# Side-chain swaps in an antibody Fv against a *Spartinivicinus ruber* phage baseplate protein

Target, a phage baseplate protein from *Spartinivicinus ruber*: MTMQGVDRTTGKTLSGLTQLKSRLQQVLSTPIGARIKRRAFGSRVPDLLGRNVSPEAALKAQVYTLEALINPANGVLDFQCQVCRVTVNSDHTGFAIYLQGLWQDQLITLEFAL

Starting Fv, with VH and VL each numbered sequentially: VH: EVQLVESGGGLVQPGGSLRLSCAASGFTVSSSEMHWVRQAPGKGLEWVGWIKPSQGKTDYADSVKGRFTISADTSKNTAYLQMNSLRAEDTAVYYCARGGAYFDYWGQGTLVTVSS VL: DIQMTQSPSSLSASVGDRVTITCRASQDIGKVLAWYQQKPGKAPKLLIYSADKLQSGVPSRFSGSGSGTDFTLTISSLQPEDFATYYCQQMLLLPFTFGQGTKVEIK

Predicted complex (target, then binder):
């Protein structure tokens, strides 16, 4: 068996999704300007992190996430976002970010914690 | 108020064809993801396929690929499921659902019976 | 395809009981999982999204938990109107597959 109960096509897709998620996690968690050799890389989402994060901040995080997804410096234009929702996480220090969209003609969903 | 209303179900013989409609109100089909889900009598839910009309994208479950076609008419705010080469195992209640944030809105369903 | 397996297939419980339904995914789906309630003759209704987030208008006695491959729907104090069949669904990638369902009957 090439995969543990997963056909080859599903297995390749899941591996590629793991790599996409890793790229997006780095983009969303990296403040713009923090990488000396890649100053345009990252997002403004980290600017909203801290104690007592509010639902208003979650709306801003949604805008900043969408901003990061269209930034060519981030190298994530292969993901065409169709839905972005952000909620405050349970301890009110960060966000849960839900993204759904097209990647390689496949409708996928990704979730992140920041 | 978001509403979805399916219609067009009925009795059809094996090998026949039927077109289902999903009329939407309270949102625009052209900017949405629309999904079809079916449920055989006494059985569970099975995803059938989807359309994103703004991008012309469709996909289908393997069980129906090549026989079913999903389309949309944006002027009527309606999605369609064209079912061809129907088989007895296609007998089910067919639901349409709005995608994008899990399936938060569903229609009432329309019954398709495929029987000799 | 990602397979979703629910347990149990059915259960009977009394009003006020704590009810737990489990769902297992054949692959790691993170938290990209929904729970639906379906009453006889009706369309499914979304209860829980993102594994543990309560949909608007759903009573707080419903909760979800889990991540990866193992997920749980809990009804903290079963009510007569909770007689229904419950389905989990993965939404990580197409096809968006459902569990086979769990029928909850009130004694």
């Amino acid at each position: 068996m090439t995969m543990q109960g997963v056909d080859r096509t599903t297995g390749k897709t899941l591996s590629g999704l793991t790599q996409l998620k890793s790229r997006l996690q780095q983009v969303l968690s990296t403040p713009i300007g923090a990488r000396i050799k890649r100053r345009a890389f990252g997002s403004r989402v980290p600017d909203l992190l801290g104690r007592n994060v509010s639902p208003e901040a979650a709306l801003k995080a949604q805008v900043y996430t969408l901003e990061a997804l269209i930034n060519p410096a981030n190298g994530v234009l292969d993901f065409q976002c169709q839905v972005c929702r952000v909620t405050v996480n349970s301890d009110h220090t960060g966000f849960a970010i839900y993204l759904q969209g097209l990647w390689q003609d496949q409708l996928i969903t990704l979730e992140f914690a920041l | 108020e978001v509403q979805l209303v399916e219609s067009g179900g009925g009795l059809v013989q094996p090998g026949g064809s039927l077109r289902l409609s999903c009329a939407a109100s309270g949102f625009t089909v052209s900017s949405s993801e629309m999904h079809w889900v079916r449920q055989a009598p006494g059985k569970g839910l099975e995803w059938v396929g989807w359309i994103k009309p703004s991008q012309g994208k469709t996909d289908y479950a393997d069980s129906v690929k090549g026989r079913f076609t999903i389309s949309a008419d944006t002027s009527k705010n309606t999605a369609y499921l064209q079912m061809n080469s129907l088989r007895a195992e296609d007998t089910a209640v067919y639901y349409c659902a709005r995608g994008g944030a899990y399936f938060d809105y569903w229609g009432q369903g329309t019954l398709v019976t495929v029987s000799s | 395809d990602i397979q979703m397996t629910q347990s149990p297939s059915s259960l009977s419980a009394s009003v006020g009981d704590r009810v737990t339904i489990t769902c297992r995914a054949s692959q790691d789906i993170g938290k990209v999982l929904a729970w639906y309630q379906q009453k006889p003759g009706k369309a499914p209704k979304l209860l829980i999204y993102s594994a543990d987030k309560l949909q608007s208008g759903v009573p707080s006695r419903f909760s979800g938990s889990g991540s990866g491959t193992d997920f749980t729907l809990t009804i903290s104090s079963l009510q007569p109107e909770d007689f229904a069949t419950y389905y989990c669904q993965q939404m990580l990638l197409l096809p968006f597959t459902f569990g086979q369902g769990t029928k909850v009957e009130i004694k």

All structures and binding outcomes here were computed, and none was measured experimentally.

## VL L94P

The first variant, VL L94P in CDR-L3, ranked far lower than the starting baseline. Leu94 had packed against target Leu107 and hydrogen-bonded through its backbone to target Gln106. With proline, no reliable complex was modelled, perhaps because its rigid ring and missing amide hydrogen suited this backbone contact poorly.

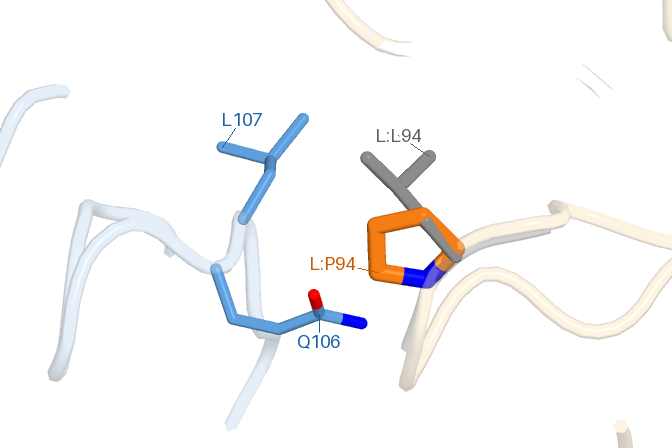
VL L94P is overlaid on the earlier pose by target Gln106 and Leu107, with the old side chain gray, the new one orange and target residues blue. In every panel, a dashed line is a polar contact in that particular model; the text goes by what most predictions agree on, which may be fewer bonds.

## VH E33K, VL V32A and VL L94F

Combining VH E33K, VL V32A and VL L94F was predicted to diminish binding greatly. VH Glu33 and VL Leu94 had both rested on target Leu107, and VL Val32 on target Thr109 and Glu111. The variant's placement was uncertain, and the effects of charge reversal, shortening and added bulk could not be separated.

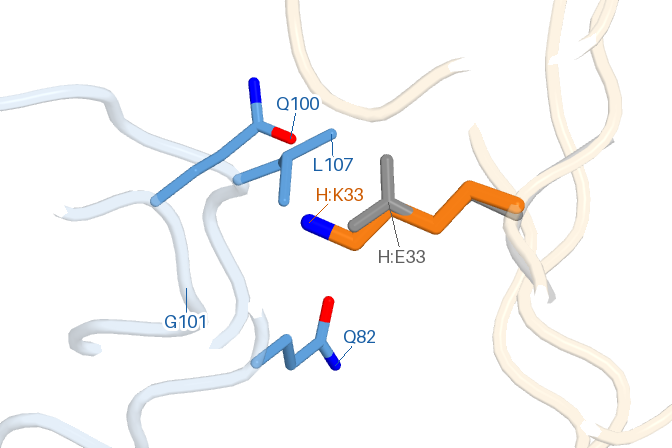
VH E33K is overlaid on the earlier pose near target Gln82, Gln100 and Leu107.

## VH D59R, VL L93I and VL L94R

With VH D59R, VL L93I and VL L94R, the Fv was expected to be a much weaker binder. VH Asp59 had made no stable contact, while VL Leu93 and Leu94 had lain against target Leu14 and Leu107, respectively. Arginine may have suited the nonpolar contact at VL 94 poorly, but no dependable structure emerged and no swap was isolated.

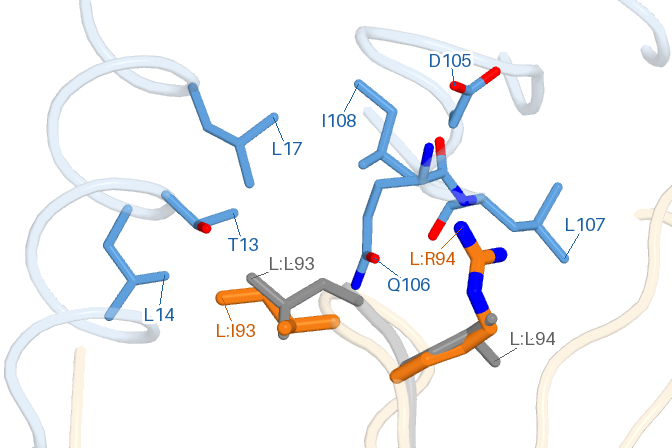
VL L93I and L94R are overlaid on the earlier pose near target Leu14, Gln106 and Leu107.

## VH A101M

VH A101M, in CDR-H3, was predicted to bind far more tightly and became the baseline. Alanine had reached only target Arg85, whereas methionine also packed against target Tyr98. Its long, flexible side chain probably covered surface on these strands that a methyl group left exposed.

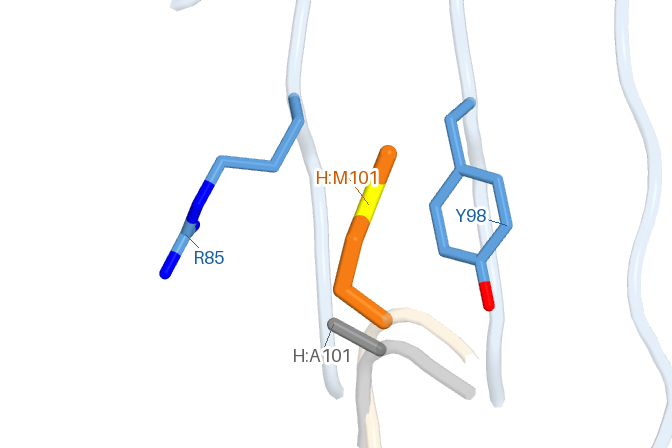
VH A101M is shown with target Arg85 and Tyr98.

## VH K52F

The CDR-H2 swap VH K52F ranked far below the Met101 baseline. Both lysine and phenylalanine lay against target Gln82, so the contacts did not explain the loss. A flexible, charged chain may simply have suited this polar neighbor better than a ring.

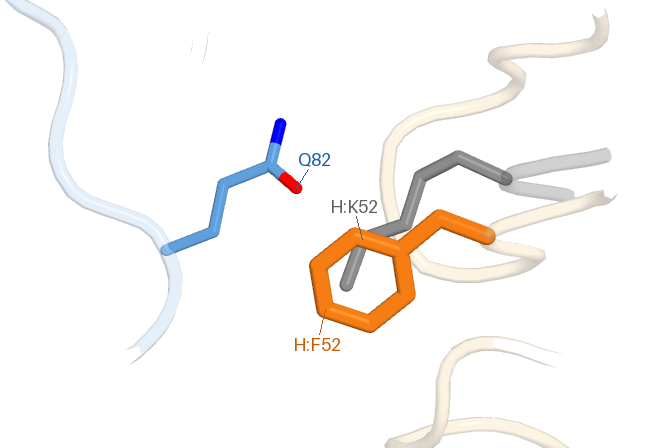
VH K52F is shown beside target Gln82.

## VH Q55V, VH M101I and VL M91A

Much worse binding was predicted for VH Q55V, VH M101I and VL M91A together. VH Gln55 had hydrogen-bonded to target Gln82, VH Met101 had covered target Arg85 and Tyr98, and the VL Met91 backbone had bonded to target Thr109. Valine lacks glutamine's amide and isoleucine lacks methionine's reach, but without a credible complex the cause remained open.

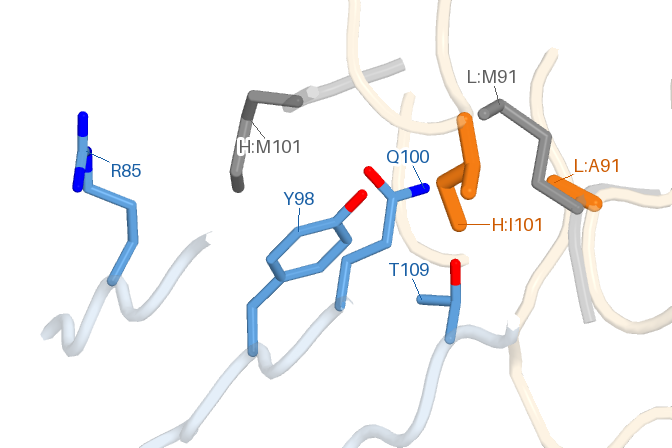
VH M101I and VL M91A are overlaid on the earlier pose near target Arg85, Tyr98 and Thr109.

## VL S50E

VL S50E, in CDR-L2, was predicted to bind far more weakly. Ser50 had hydrogen-bonded to target Glu111, and the variant could not be placed with confidence. Replacing a hydroxyl with a carboxylate probably both removed the donor and set like charges together.

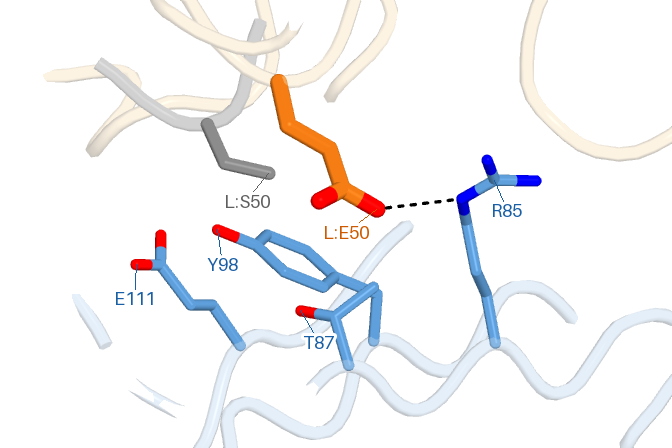
VL S50E is shown near target Arg85, Tyr98 and Glu111.

## VH D59H, VH Y102I and VL L93E

The variant carrying VH D59H, VH Y102I and VL L93E ranked much lower and had no trustworthy pose. VH Asp59 had only grazed target Gln106, but VH Tyr102 had packed on target Tyr98 and bonded to Glu111, and VL Leu93 had met target Leu14. Losing the tyrosine hydroxyl or placing a charge beside leucine could each have contributed.

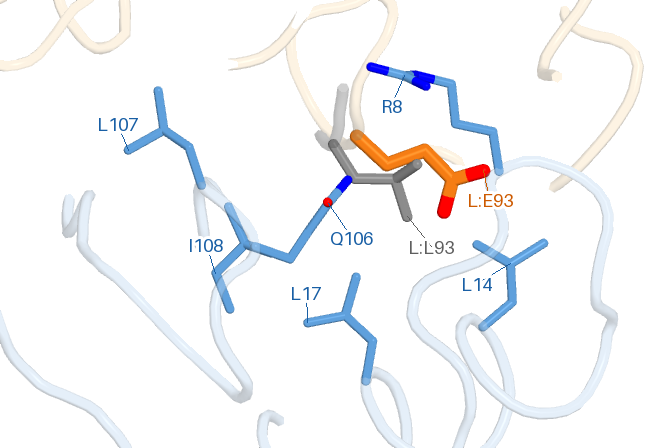
VL L93E is overlaid on the earlier pose near target Leu14, Leu17 and Ile108.

## VH Y102W, VL S50A and VL L93I

Together, VH Y102W, VL S50A and VL L93I were predicted to bind worse. VH Trp102 only brushed target Arg85, VL Ala50 touched target Tyr98, and VL Ile93 shifted from target Leu14 to Gln106 and Ile108. The hydrogen bonds from VH 102 and VL 50 to target Glu111 both disappeared, a plausible cost that new contacts by VH Met101 apparently did not offset.

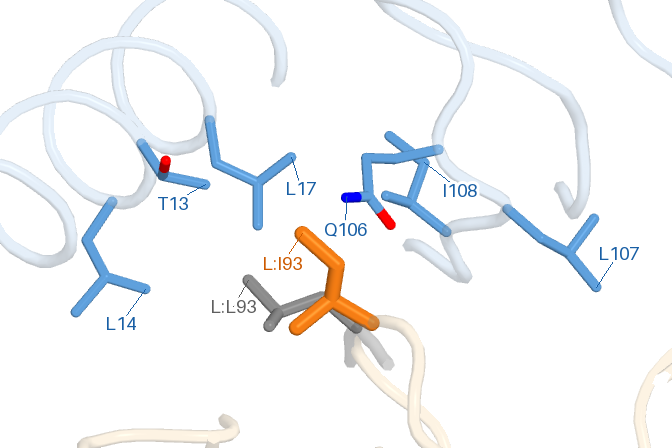
VL L93I is shown with target Leu14, Gln106 and Ile108.

## VL L94F

On its own, VL L94F was expected to make a far weaker binder. Leucine's contacts with target Gln106 and Leu107 gave way to an uncertain complex. Since phenylalanine retains the amide hydrogen, its result, alongside those with proline and arginine, suggested a site sensitive to side-chain size and shape.

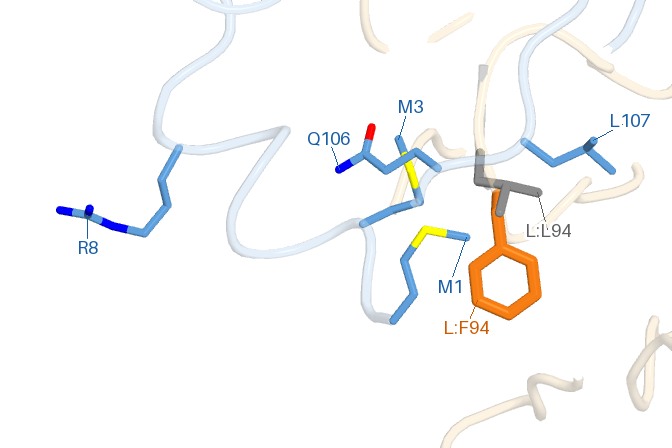
VL L94F is shown near target Gln106 and Leu107.

## VL V32P

VL V32P, in CDR-L1, was predicted to boost binding and joined VH Met101 in the baseline. Proline touched target Thr109 and Glu111 just as valine had, leaving the gain unexplained by contacts. It may have stiffened the loop in a suitable conformation.

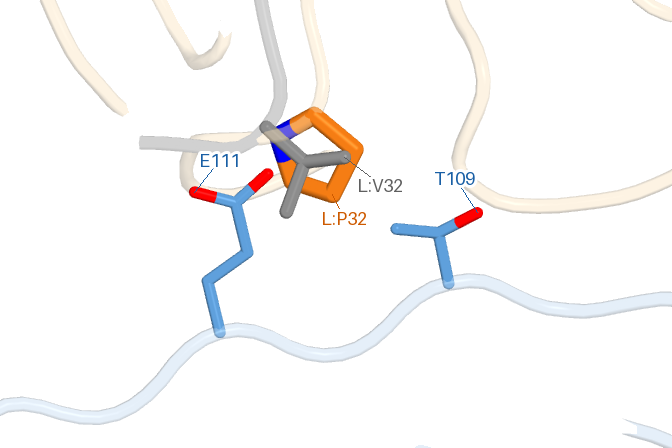
VL V32P is shown against target Thr109 and Glu111.

## VL K31D, L92Y and L93S

Introducing VL K31D, L92Y and L93S gave a far lower ranking than the new baseline. Lys31 had touched target Glu111, both leucines had packed on target Leu14 and Leu17, and Leu92 had paired its backbone with target Thr109. No convincing pose remained. An acid near Glu111 and disrupted leucine packing were both possible causes.

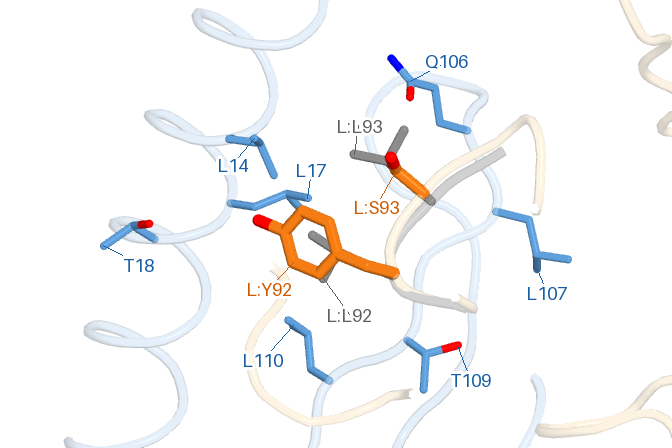
VL L92Y and L93S are overlaid on the earlier pose near target Leu14, Leu17 and Thr109.

## VL S50T

The conservative swap VL S50T was predicted to diminish binding. Threonine touched target Glu111 but lost serine's hydrogen bond, perhaps because its extra methyl group misdirected the hydroxyl. As with glutamate and alanine here, the result was consistent with that bond being useful.

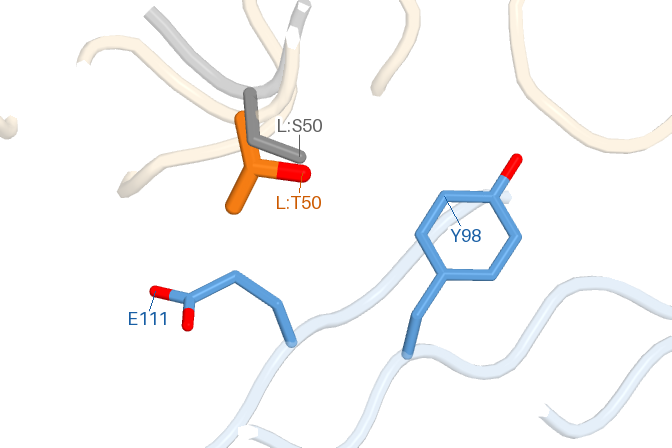
VL S50T is shown with target Tyr98 and Glu111.

## VH E33Q, VL Y49F and VL L94T

VH E33Q, VL Y49F and VL L94T together ranked higher, and all three entered the baseline. VH Gln33 kept the contact with target Leu107 and added hydrogen bonds to target Gln82 and Gln100, as an amide can both donate and accept. VL Thr94 still packed on Leu107 and made backbone hydrogen bonds to it and to target Gln106, which Leu94 had lacked in the preceding baseline. Framework position VL 49 made no lasting contact with either side chain.

These gains apparently outweighed losses that included the salt bridge from VH Lys57 to target Asp105 and the packing of VH Tyr102 on target Tyr98. No single swap could be credited.

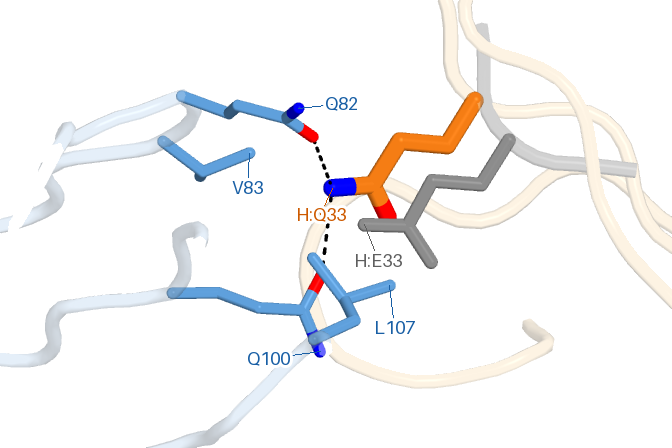
VH E33Q is shown with target Gln82, Gln100 and Leu107.

## VL L92R

VL L92R left predicted binding essentially unchanged and was not retained. Arginine preserved the packing on target Leu17 and the backbone pairing with Thr109, and added another hydrogen bond to Thr109 and a salt bridge to target Glu111. However, it approached the like-charged target Lys21, and VL Ser50 lost its bond to Glu111, so gains and losses may have cancelled.

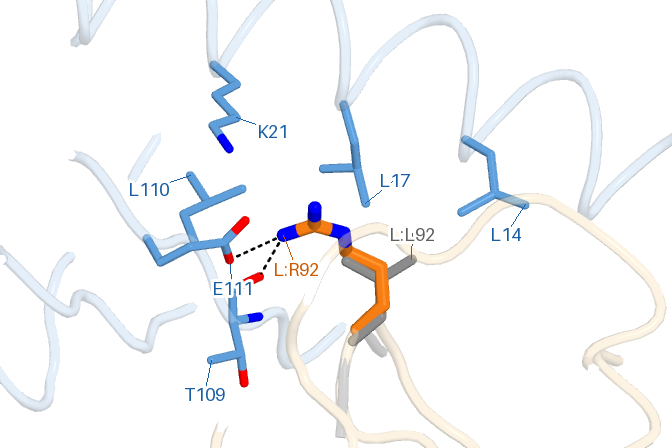
VL L92R is shown with target Leu17, Lys21, Thr109 and Glu111.

## The resulting design and the target's preferences

The best design carried VH E33Q and A101M with VL V32P, Y49F and L94T. Its complex was modelled with confidence, and it was predicted to bind far better than the starting Fv.

Its sequence was: VH: EVQLVESGGGLVQPGGSLRLSCAASGFTVSSSQMHWVRQAPGKGLEWVGWIKPSQGKTDYADSVKGRFTISADTSKNTAYLQMNSLRAEDTAVYYCARGGMYFDYWGQGTLVTVSS VL: DIQMTQSPSSLSASVGDRVTITCRASQDIGKPLAWYQQKPGKAPKLLIFSADKLQSGVPSRFSGSGSGTDFTLTISSLQPEDFATYYCQQMLLTPFTFGQGTKVEIK

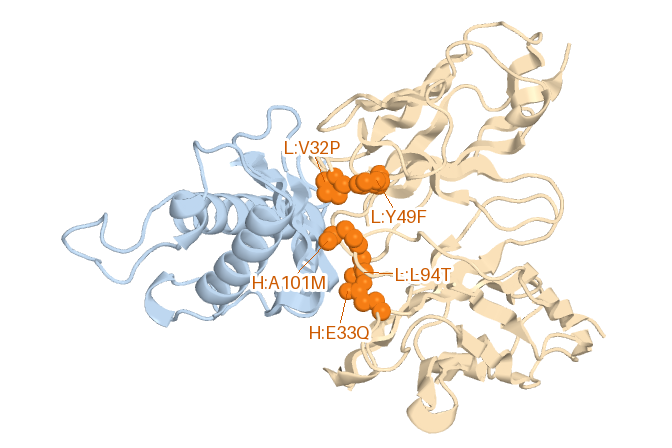
The final complex is shown with the target pale blue, the binder pale orange and the changed side chains as orange spheres.

The predictions favored a long, flexible, nonpolar residue at VH 101, where methionine ultimately contacted target Val83, Tyr98, Leu99, Gln100 and Thr109. Around target Gln82 they favored polar partners: VH Lys52, Gln55 and Gln33, of which only the lysine was tested alone. Target Leu107 was covered by VH Trp50 and VL Phe96, together with VH Gln33 and VL Thr94.

In VL, the favored arrangement used backbone hydrogen bonds from positions 91, 92 and 94 to the target strand spanning Gln106 to Thr109. Position 94 accommodated leucine or threonine, while position 92 accepted leucine or arginine against target Leu17. Proline was preferred to valine at 32, and serine's small hydroxyl side chain suited position 50, opposite target Glu111.

The predictions argued against proline or phenylalanine at VL 94, phenylalanine at VH 52, and glutamate or even threonine at VL 50. An added salt bridge brought no net benefit when it came with a nearby like charge and a lost hydrogen bond.